# A helical minibinder on a MarR-type surface

The surface that this binder covers on its target, an HTH marR-type domain-containing protein, is assembled from helices, strands and the loops between them. Alanine, leucine and methionine side chains offer nonpolar contact, with acidic residues and arginines around them. All structures and binding effects described here are predicted by computation, and none has been measured in a laboratory.

Target sequence: MNSRINTDSLAFLVSDCARLIRTAFERRILVAGLGLTAGEARTLMQVAAINGSRQLDIASRMGLEPMTVSAFLDKLQARGLIERQPDPLDRRAKRIVLSESAEAKLTQIDREVCEVERNATQGFDKDRQTQLHDALCAFRSNLQKAEAPAEVERELRPVD

Starting minibinder, 91 residues: EHPLLRDLRELAENIGRMSRREIIRAVRRFARKARAHPDMRKLSPEDKRNFAKQIRILARLEDKKSIRQHVRMFRVYLRFVFRHHGVDTGD

A model of the two together, with the target as the first chain:
Amino acid sequence: MNSRINTDSLAFLVSDCARLIRTAFERRILVAGLGLTAGEARTLMQVAAINGSRQLDIASRMGLEPMTVSAFLDKLQARGLIERQPDPLDRRAKRIVLSESAEAKLTQIDREVCEVERNATQGFDKDRQTQLHDALCAFRSNLQKAEAPAEVERELRPVD
Amino acid sequence: EHPLLRDLRELAENIGRMSRREIIRAVRRFARKARAHPDMRKLSPEDKRNFAKQIRILARLEDKKSIRQHVRMFRVYLRFVFRHHGVDTGD
């Protein structure tokens, strides 16, 4: 069974690191007393990363079912951290927008993310941290190219 | 403070005193300055797409309260993305 599985292969290591980072983040969010669950905090960060996007785009980015993301967004809206607004570029669509109060909350969440990253890179000098970051960006880009049609690459350029 | 973040903060502070034409001009000037800034190369393709979308949204909004809110949230977004890509935001 397990004799052919390399648990230290690159793919398995990346998966394990992702799980470990999520666990560390969840613990930190709980201890920090921010009044949010880890799922809500993760969702708010994704809204911030693609502010003004549709719920389906947020769900796709998070790898979660639309109904699961909808539940998180409902809780964030109830806390006054996001709003659902008509999209001025397409009046039939709704977009998810950060509320003014989200800045303070995101700053608190960002601090916790930074601490998880600092702990995970303990003992790294600045060059090694940069090298890891660049390698992971390239890794992600290669995976995205394997899945994405060419038209997505044309949309990556700023229109203005 | 990072100059792009400063520009957005100042724009938000001045919206009430600006005509619509002046606001559109300021948004276009900001977009050109941002496109030329080397730190924008550090953003992911998704971040760049959302940046462009935020510019288009700002250019279409008519209500000053909505514009101010979006400029403030655009600054929050940009600060968050810059910090995660190792850009010094100057807090």
């Amino acid at each position: 069974m397990n004799s052919r599985i390399n648990t230290d292969s690159l793919a398995f290591l990346v998966s394990d690191c992702a799980r470990l980072i999520r666990t560390a983040f969840e613990r930190r969010i709980l201890v920090a007393g921010l009044g949010l669950t880890a799922g809500e905090a993760r969702t708010l960060m994704q809204v911030a990363a693609i502010n003004g996007s549709r719920q389906l785009d947020i769900a796709s980015r998070m790898g979660l079912e639309p109904m699961t993301v909808s539940a998180f967004l409902d809780k964030l809206q109830a806390r006054g951290l996001i709003e659902r607004q008509p999209d001025p570029l397409d009046r039939r669509a709704k977009r998810i927008v950060l509320s003014e109060s989200a800045e303070a909350k995101l700053t608190q969440i960002d601090r916790e993310v930074c601490e998880v990253e600092r702990n995970a890179t303990q003992g790294f000098d600045k060059d090694r941290q940069t090298q890891l970051h660049d390698a992971l960006c390239a890794f992600r880009s290669n995976l995205q190219k394997a899945e994405a049609p060419a038209e997505v690459e044309r949309e990556l350029r700023p229109v203005d | 403070e990072h100059p792009l973040l400063r520009d957005l903060r100042e724009l938000a502070e001045n919206i009430g005193r600006m005509s619509r034409r002046e606001i559109i001009r300021a948004v276009r000037r900001f977009a050109r300055k941002a496109r030329a800034h080397p730190d924008m190369r550090k953003l992911s393709p998704e971040d760049k797409r959302n940046f462009a979308k935020q510019i288009r949204i700002l250019a279409r909004l008519e209500d000053k309260k909505s514009i101010r809110q979006h400029v403030r949230m655009f600054r929050v977004y940009l600060r968050f993305v810059f910090r995660h890509h190792g850009v010094d935001t100057g807090d």

The binder engages mainly through helices 4 and 5. Helix 4 lies against the target loop containing Ile50 and Asn51. Helix 5 covers target Met45, Ala48, Ala49 and Leu98, and pairs its arginines with target Glu100, Glu103 and Asp110. Each candidate is made from the working design, the best one so far, and compared with it.

## The Ile50 loop and the nonpolar patch

The first candidate combines S44P, N50F and H85F, and comes out far behind in the prediction. In the starting binder, Asn50 of helix 4 rests on target Ile50, while loop residue Ser44 and helix 5 residue His85 graze target Arg140 and His133, respectively. The mutant cannot be placed reliably, so its contacts offer no explanation.

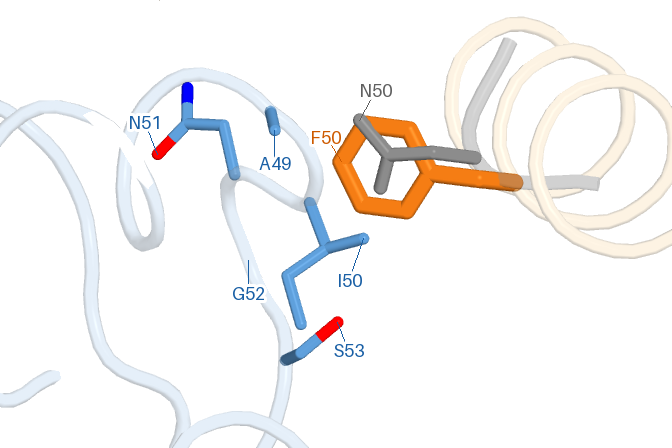
N50F beside target Ile50 and Asn51, with the old side chain in gray, the new one in orange and target residues in blue. Dashes in these pictures mark polar contacts in a single prediction; the discussion ignores those that don't recur across predictions.

S66Q, in helix 5, scores about level with the working design. Binder Ser66 has no lasting contact, whereas the longer glutamine reaches target Gln85 with a hydrogen bond. Such a bond may do little more than replace one to water, and the mutation is not kept.

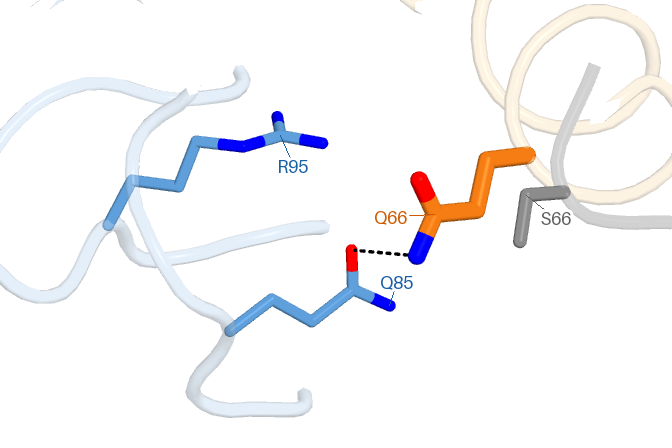
S66Q with target Gln85 and Arg95.

The calculation disfavors the combination of N50H, F80L and H84Q. Beforehand, binder Asn50 meets target Ile50, binder Phe80 lies on target Met45, and binder His84 brushes target Val113 and Glu117. Afterward there is no dependable model of the complex, and the loss cannot be assigned to one mutation.

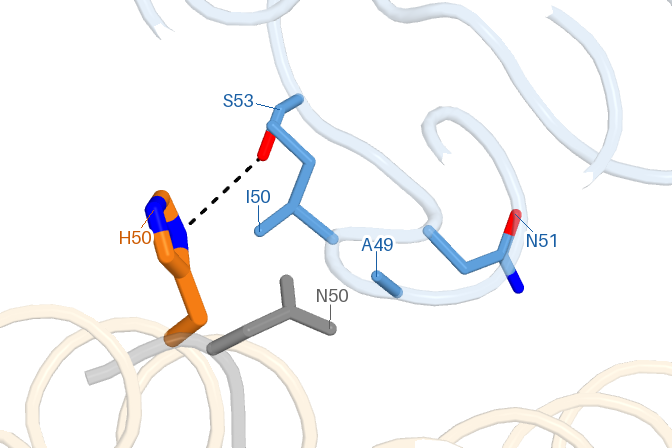
N50H near target Ala49, Ile50, Asn51 and Ser53.

F80L alone leaves the prediction essentially unchanged. The binder's aromatic ring on target Met45 gives way to a leucine against target Leu106 and Asp110. Either nonpolar side chain seems acceptable here, suggesting that the preceding loss involves the other mutations. The starting sequence remains the working design.

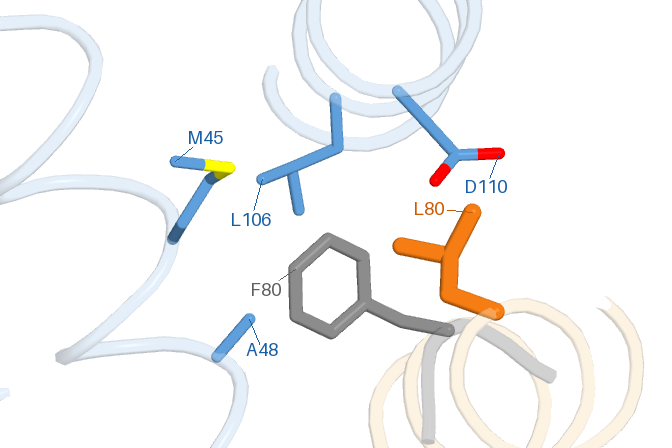
F80L among target Met45, Ala48, Leu106 and Asp110.

A conservative pair in helix 4, R49K and I57V, comes out neither ahead nor behind. Lysine gives up the contact of binder Arg49 with target Glu155. Valine, a carbon smaller than isoleucine, only skims target Pro88 and Arg95, where binder Ile57 sits against the arginine. These contacts appear to contribute little, and neither mutation is retained.

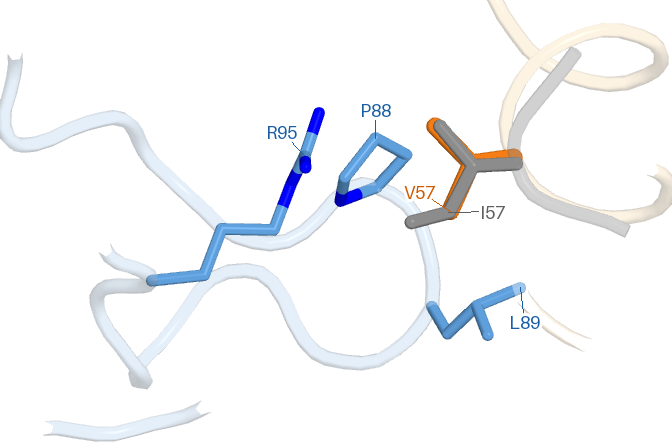
I57V with target Pro88, Leu89 and Arg95.

Q54N with R79T is favored by the calculation and becomes the working design. In helix 4, binder Gln54 hydrogen-bonds to the backbone of target Asn51, while the shorter asparagine bonds to that of Ala49. In helix 5, threonine drops the faint contact of binder Arg79 with target Thr107.

The binder also shifts, bringing its Lys53 onto target Ile50, its Gln69 into a hydrogen bond with target Asn51, and its Arg83 against target Cys114. This new seating may outweigh the lost salt bridge from binder Glu46 to target Arg61, though the mutations' separate shares are unknown.

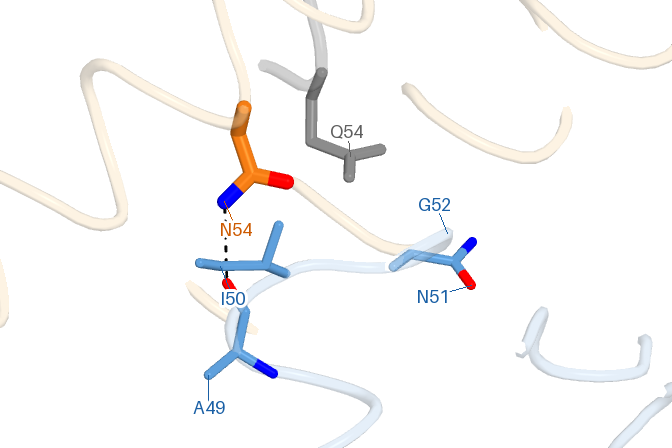
Q54N beside target Ala49, Ile50, Asn51 and Gly52.

The next candidate carries N50H, S66Q and the reversion T79R, and is inferior by the score. Binder His50 keeps the contact with target Ile50 and adds Arg61, while binder Gln66 and Arg79 only just reach target Gln85 and Thr107. The binder moves, losing hydrogen bonds to target Asn51 and His133 and its contact with Cys114, which may cost more than the larger side chains supply.

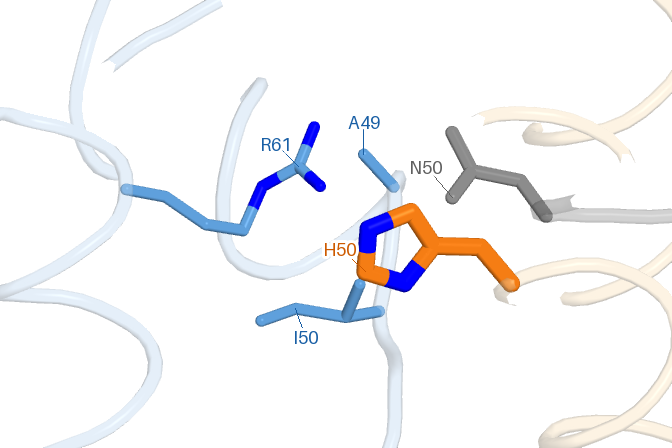
N50H with target Ala49, Ile50 and Arg61.

## Along binder helix 5

Y77W falls behind the working design in the prediction. Binder Tyr77 lies over target Ala48 and Ala49, and tryptophan covers the same residues. The binder shifts and gains a backbone hydrogen bond from its His84 to target His133, so the contacts alone do not explain the loss. Possibly the larger ring fits less well against alanines, which have little freedom to move aside.

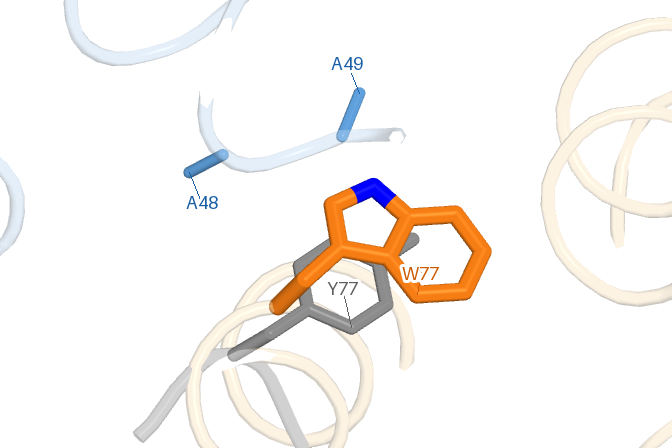
Y77W against target Ala48 and Ala49.

Pairing the reversion N54Q with F80L gives a candidate that the calculation disfavors. Glutamine preserves the bond to the backbone of target Ala49. Binder Phe80, however, now spans target Leu106, Thr107 and Asp110, and leucine retains only Asp110. The recently gained contacts of binder Lys53, Gln69 and Arg83 disappear, and new polar links to target Arg61 and Ser53 apparently do not compensate.

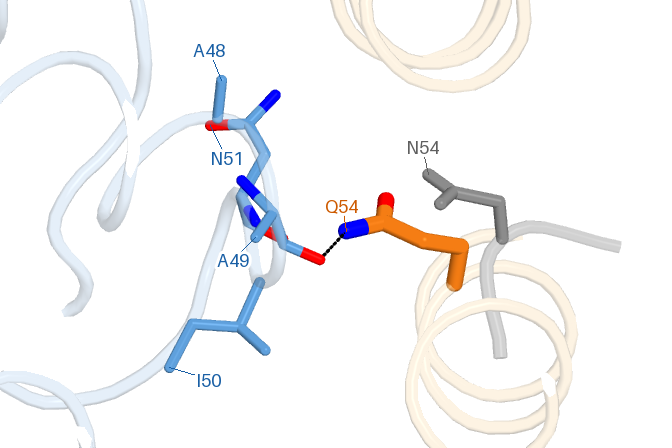
N54Q near target Ala48, Ala49, Ile50 and Asn51.

By the score, R83M is far inferior. Binder Arg83 forms a salt bridge with target Asp110 and leans on Cys114. Methionine is long but uncharged and scarcely meets the aspartate, while neighboring binder His84 loses contact with target Val113. Since this mutation stands alone, it is good evidence that the arginine matters here, probably through charge pairing.

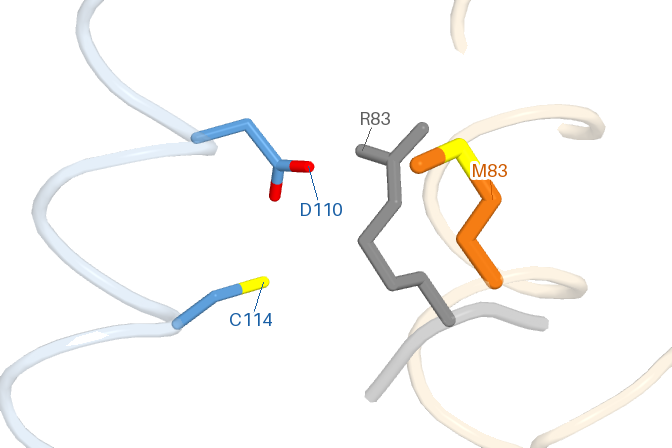
R83M with target Asp110 and Cys114.

M73Y together with H84N comes out far behind, leaving the working design as it is. Binder Met73 rests on target Leu98. Binder His84 hydrogen-bonds to target Asp110 and Glu117 while covering Val113 and Cys114. A rigid tyrosine might crowd the first site and a small asparagine might underfill the second, but the mutant has no trustworthy placement in which to check either idea.

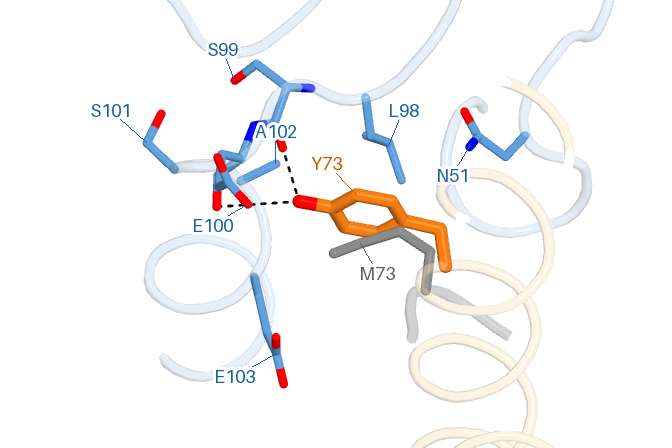
M73Y among target Asn51, Leu98, Glu100 and Glu103.

## The His133 edge and the target arginines

K42Y and N50H together come out ahead in the prediction, and both are carried forward. In helix 3, binder Lys42 has no stable partner, whereas tyrosine lays its ring against target His133. Binder His50 stays on target Ile50, like the asparagine before it, and adds a hydrogen bond to the backbone of target Asn51.

As the binder resettles, its Arg41 and Asp47 form salt bridges with target Asp134 and Arg61, and its Asn54 switches from the backbone of target Ala49 to that of Asn51. Because N50H also occurs in disfavored candidates, any benefit from it may depend on the accompanying mutations.

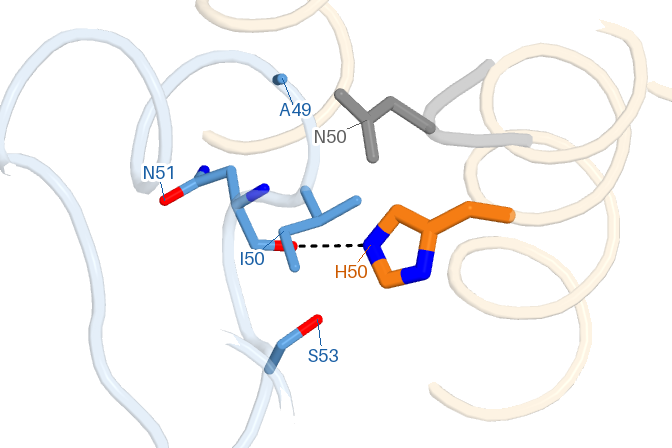
N50H near target Ile50, Asn51 and Ser53, with the old binder superimposed on the new pose.

The calculation strongly disfavors N54E combined with Y77W. Binder Glu54 lacks asparagine's side-chain hydrogen-bond donor and only brushes target Asn51. Binder Trp77 bonds to the backbone of target Ala49 but no longer covers Ala48. The binder shifts, and the new salt bridges to target Asp134 and Arg61 break. Tryptophan is a plausible contributor, given its earlier result alone.

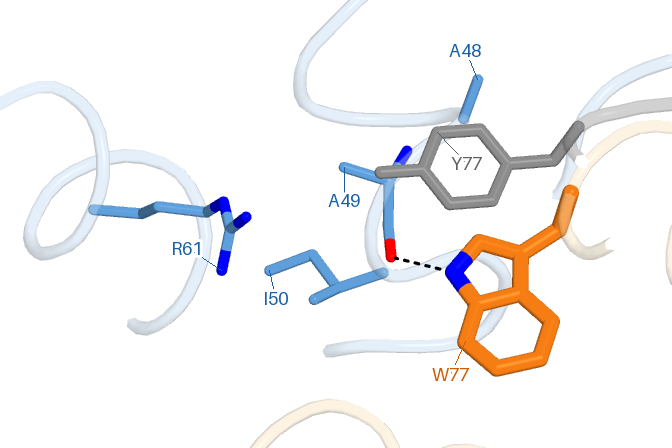
Y77W with target Ala48, Ala49, Ile50 and Arg61.

A candidate bearing E62M and H85I is much inferior by the score. Binder loop residue Glu62 grazes target Pro88 and Arg95, and methionine finds no lasting partner. Isoleucine keeps little of the contact between binder His85 and target His133. The displaced binder gains a salt bridge to target Arg140, but loses those to Asp134 and Arg61, and its Tyr42 leaves target His133. Disruption of this edge may account for the result.

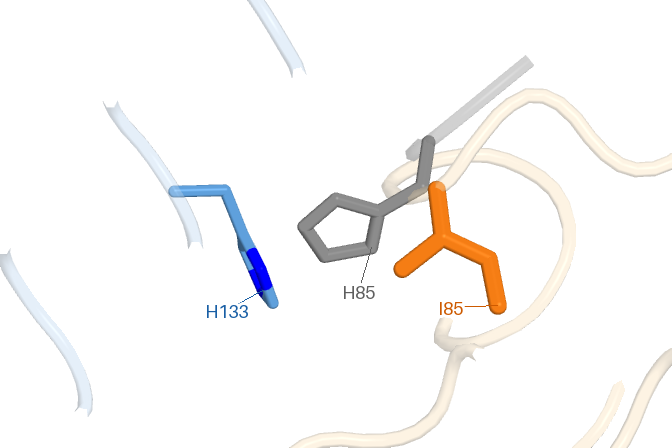
H85I beside target His133.

N54E, S66Q and F80L, applied together, are superior by the score and enter the working design. Binder Glu54 trades the hydrogen bond to target Asn51 for a salt bridge with target Arg95. Binder Gln66 lightly touches target Gln85 and Arg95, where serine has no steady contact. Binder Leu80 keeps target Leu106 and Asp110 and exchanges Thr107 for the more nonpolar Met45. Each mutation has appeared earlier without a gain, so the benefit seems to depend on the combination or the current seating.

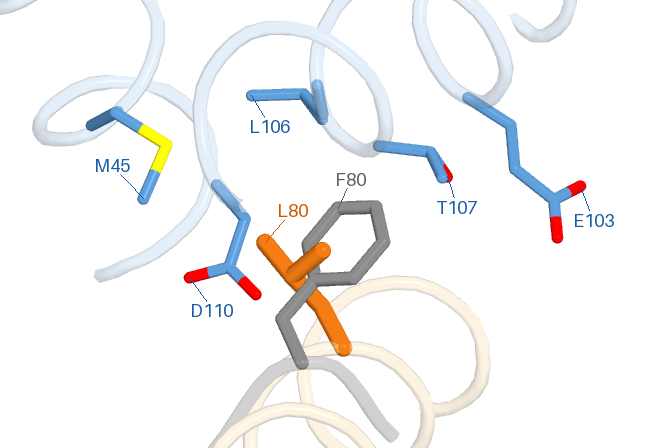
F80L among target Met45, Leu106, Thr107 and Asp110.

## The strands and the Leu89 loop

With R32Q and M73R, the candidate drops far behind in the prediction. Binder Arg32, in helix 2, has no persistent contact, whereas binder Met73 lies against target Leu98 and Glu100. No reliable complex emerges for the mutant. Position 73 is the likelier cause: arginine, like tyrosine, may be too large and polar for this site, although neither is tested alone.

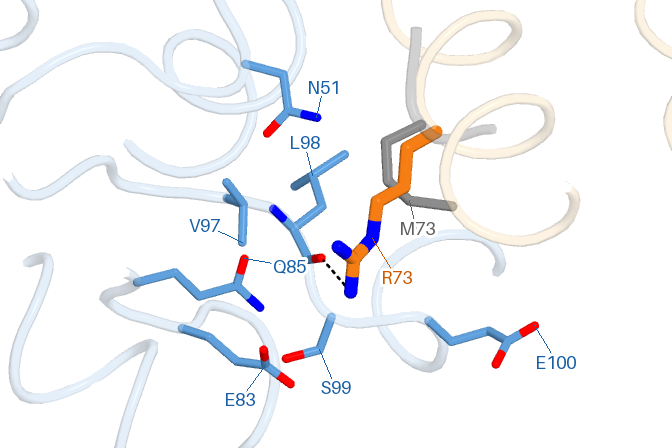
M73R near target Glu83, Val97, Leu98 and Glu100.

The calculation favors E62G, and the mutation is kept. Neither glutamate nor glycine at this binder loop position holds a steady contact with the target. Nearby, however, binder Leu61 settles onto target Leu89, and binder Gln69 gains a hydrogen bond to target Gln85. The effect is probably indirect, with glycine's backbone freedom or the removal of a charge letting the neighbors fit more closely.

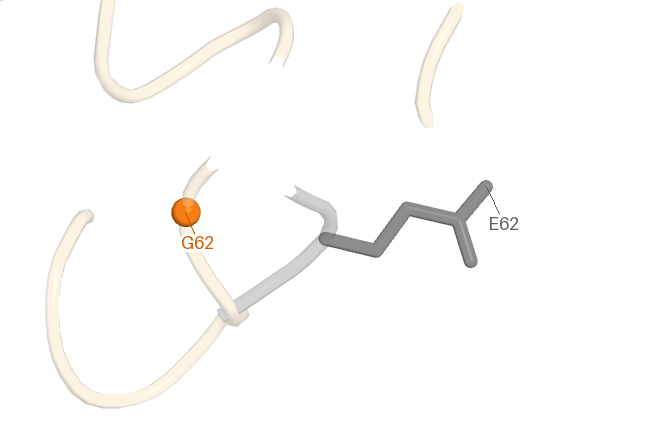
E62G, with the old binder superimposed on the new pose and no target residue near enough to draw.

## The assembled interface

This last candidate is the best overall and comes out far ahead of the starting design, with a confidently predicted interface. It differs from the start by K42Y, N50H, Q54E, E62G, S66Q, R79T and F80L.

Final sequence: EHPLLRDLRELAENIGRMSRREIIRAVRRFARKARAHPDMRYLSPEDKRHFAKEIRILARLGDKKQIRQHVRMFRVYLTLVFRHHGVDTGD

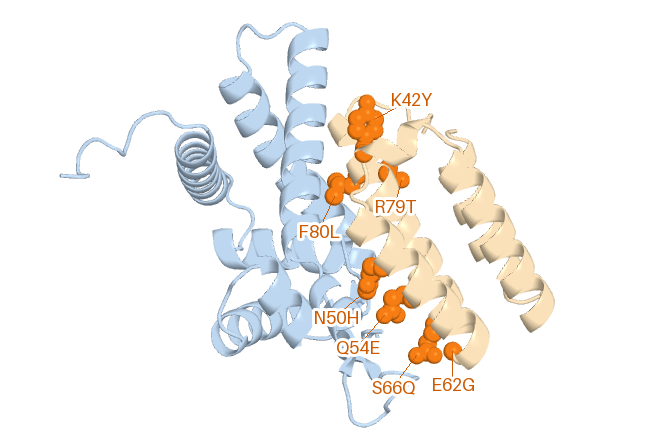
The whole final complex, with the target in pale blue, the binder in pale orange and side chains that differ from the start as orange spheres.

The predictions favor a helix 5 with nonpolar side chains of suitable size: binder Met73 on target Leu98, binder Tyr77 over target Ala48 and Ala49, and binder Leu80 against target Met45 and Leu106, where phenylalanine also serves in earlier designs. The acidic border suits basic or hydrogen-bonding partners, with binder Arg72 at target Glu100 and binder His84 at target Asp110 and Glu117. Arginine is strongly preferred to methionine at binder position 83 when tested, although it is not among the main final contacts.

Along helix 4, the favored design answers target Arg61 with binder Glu46 and Asp47, and target Arg95 with binder Glu54. Binder His50 hydrogen-bonds to the backbone of the target's Ile50 loop, and binder Ile57 and Leu61 cover target Leu89, apparently helped by glycine at position 62. The ring of binder Tyr42 extends the interface to target His133.

The calculations argue against tryptophan at binder position 77 and against removing the charge at 83. Less certainly, because the evidence comes from combined mutations, they disfavor large polar replacements for binder Met73 and the loss of binder His84 or His85.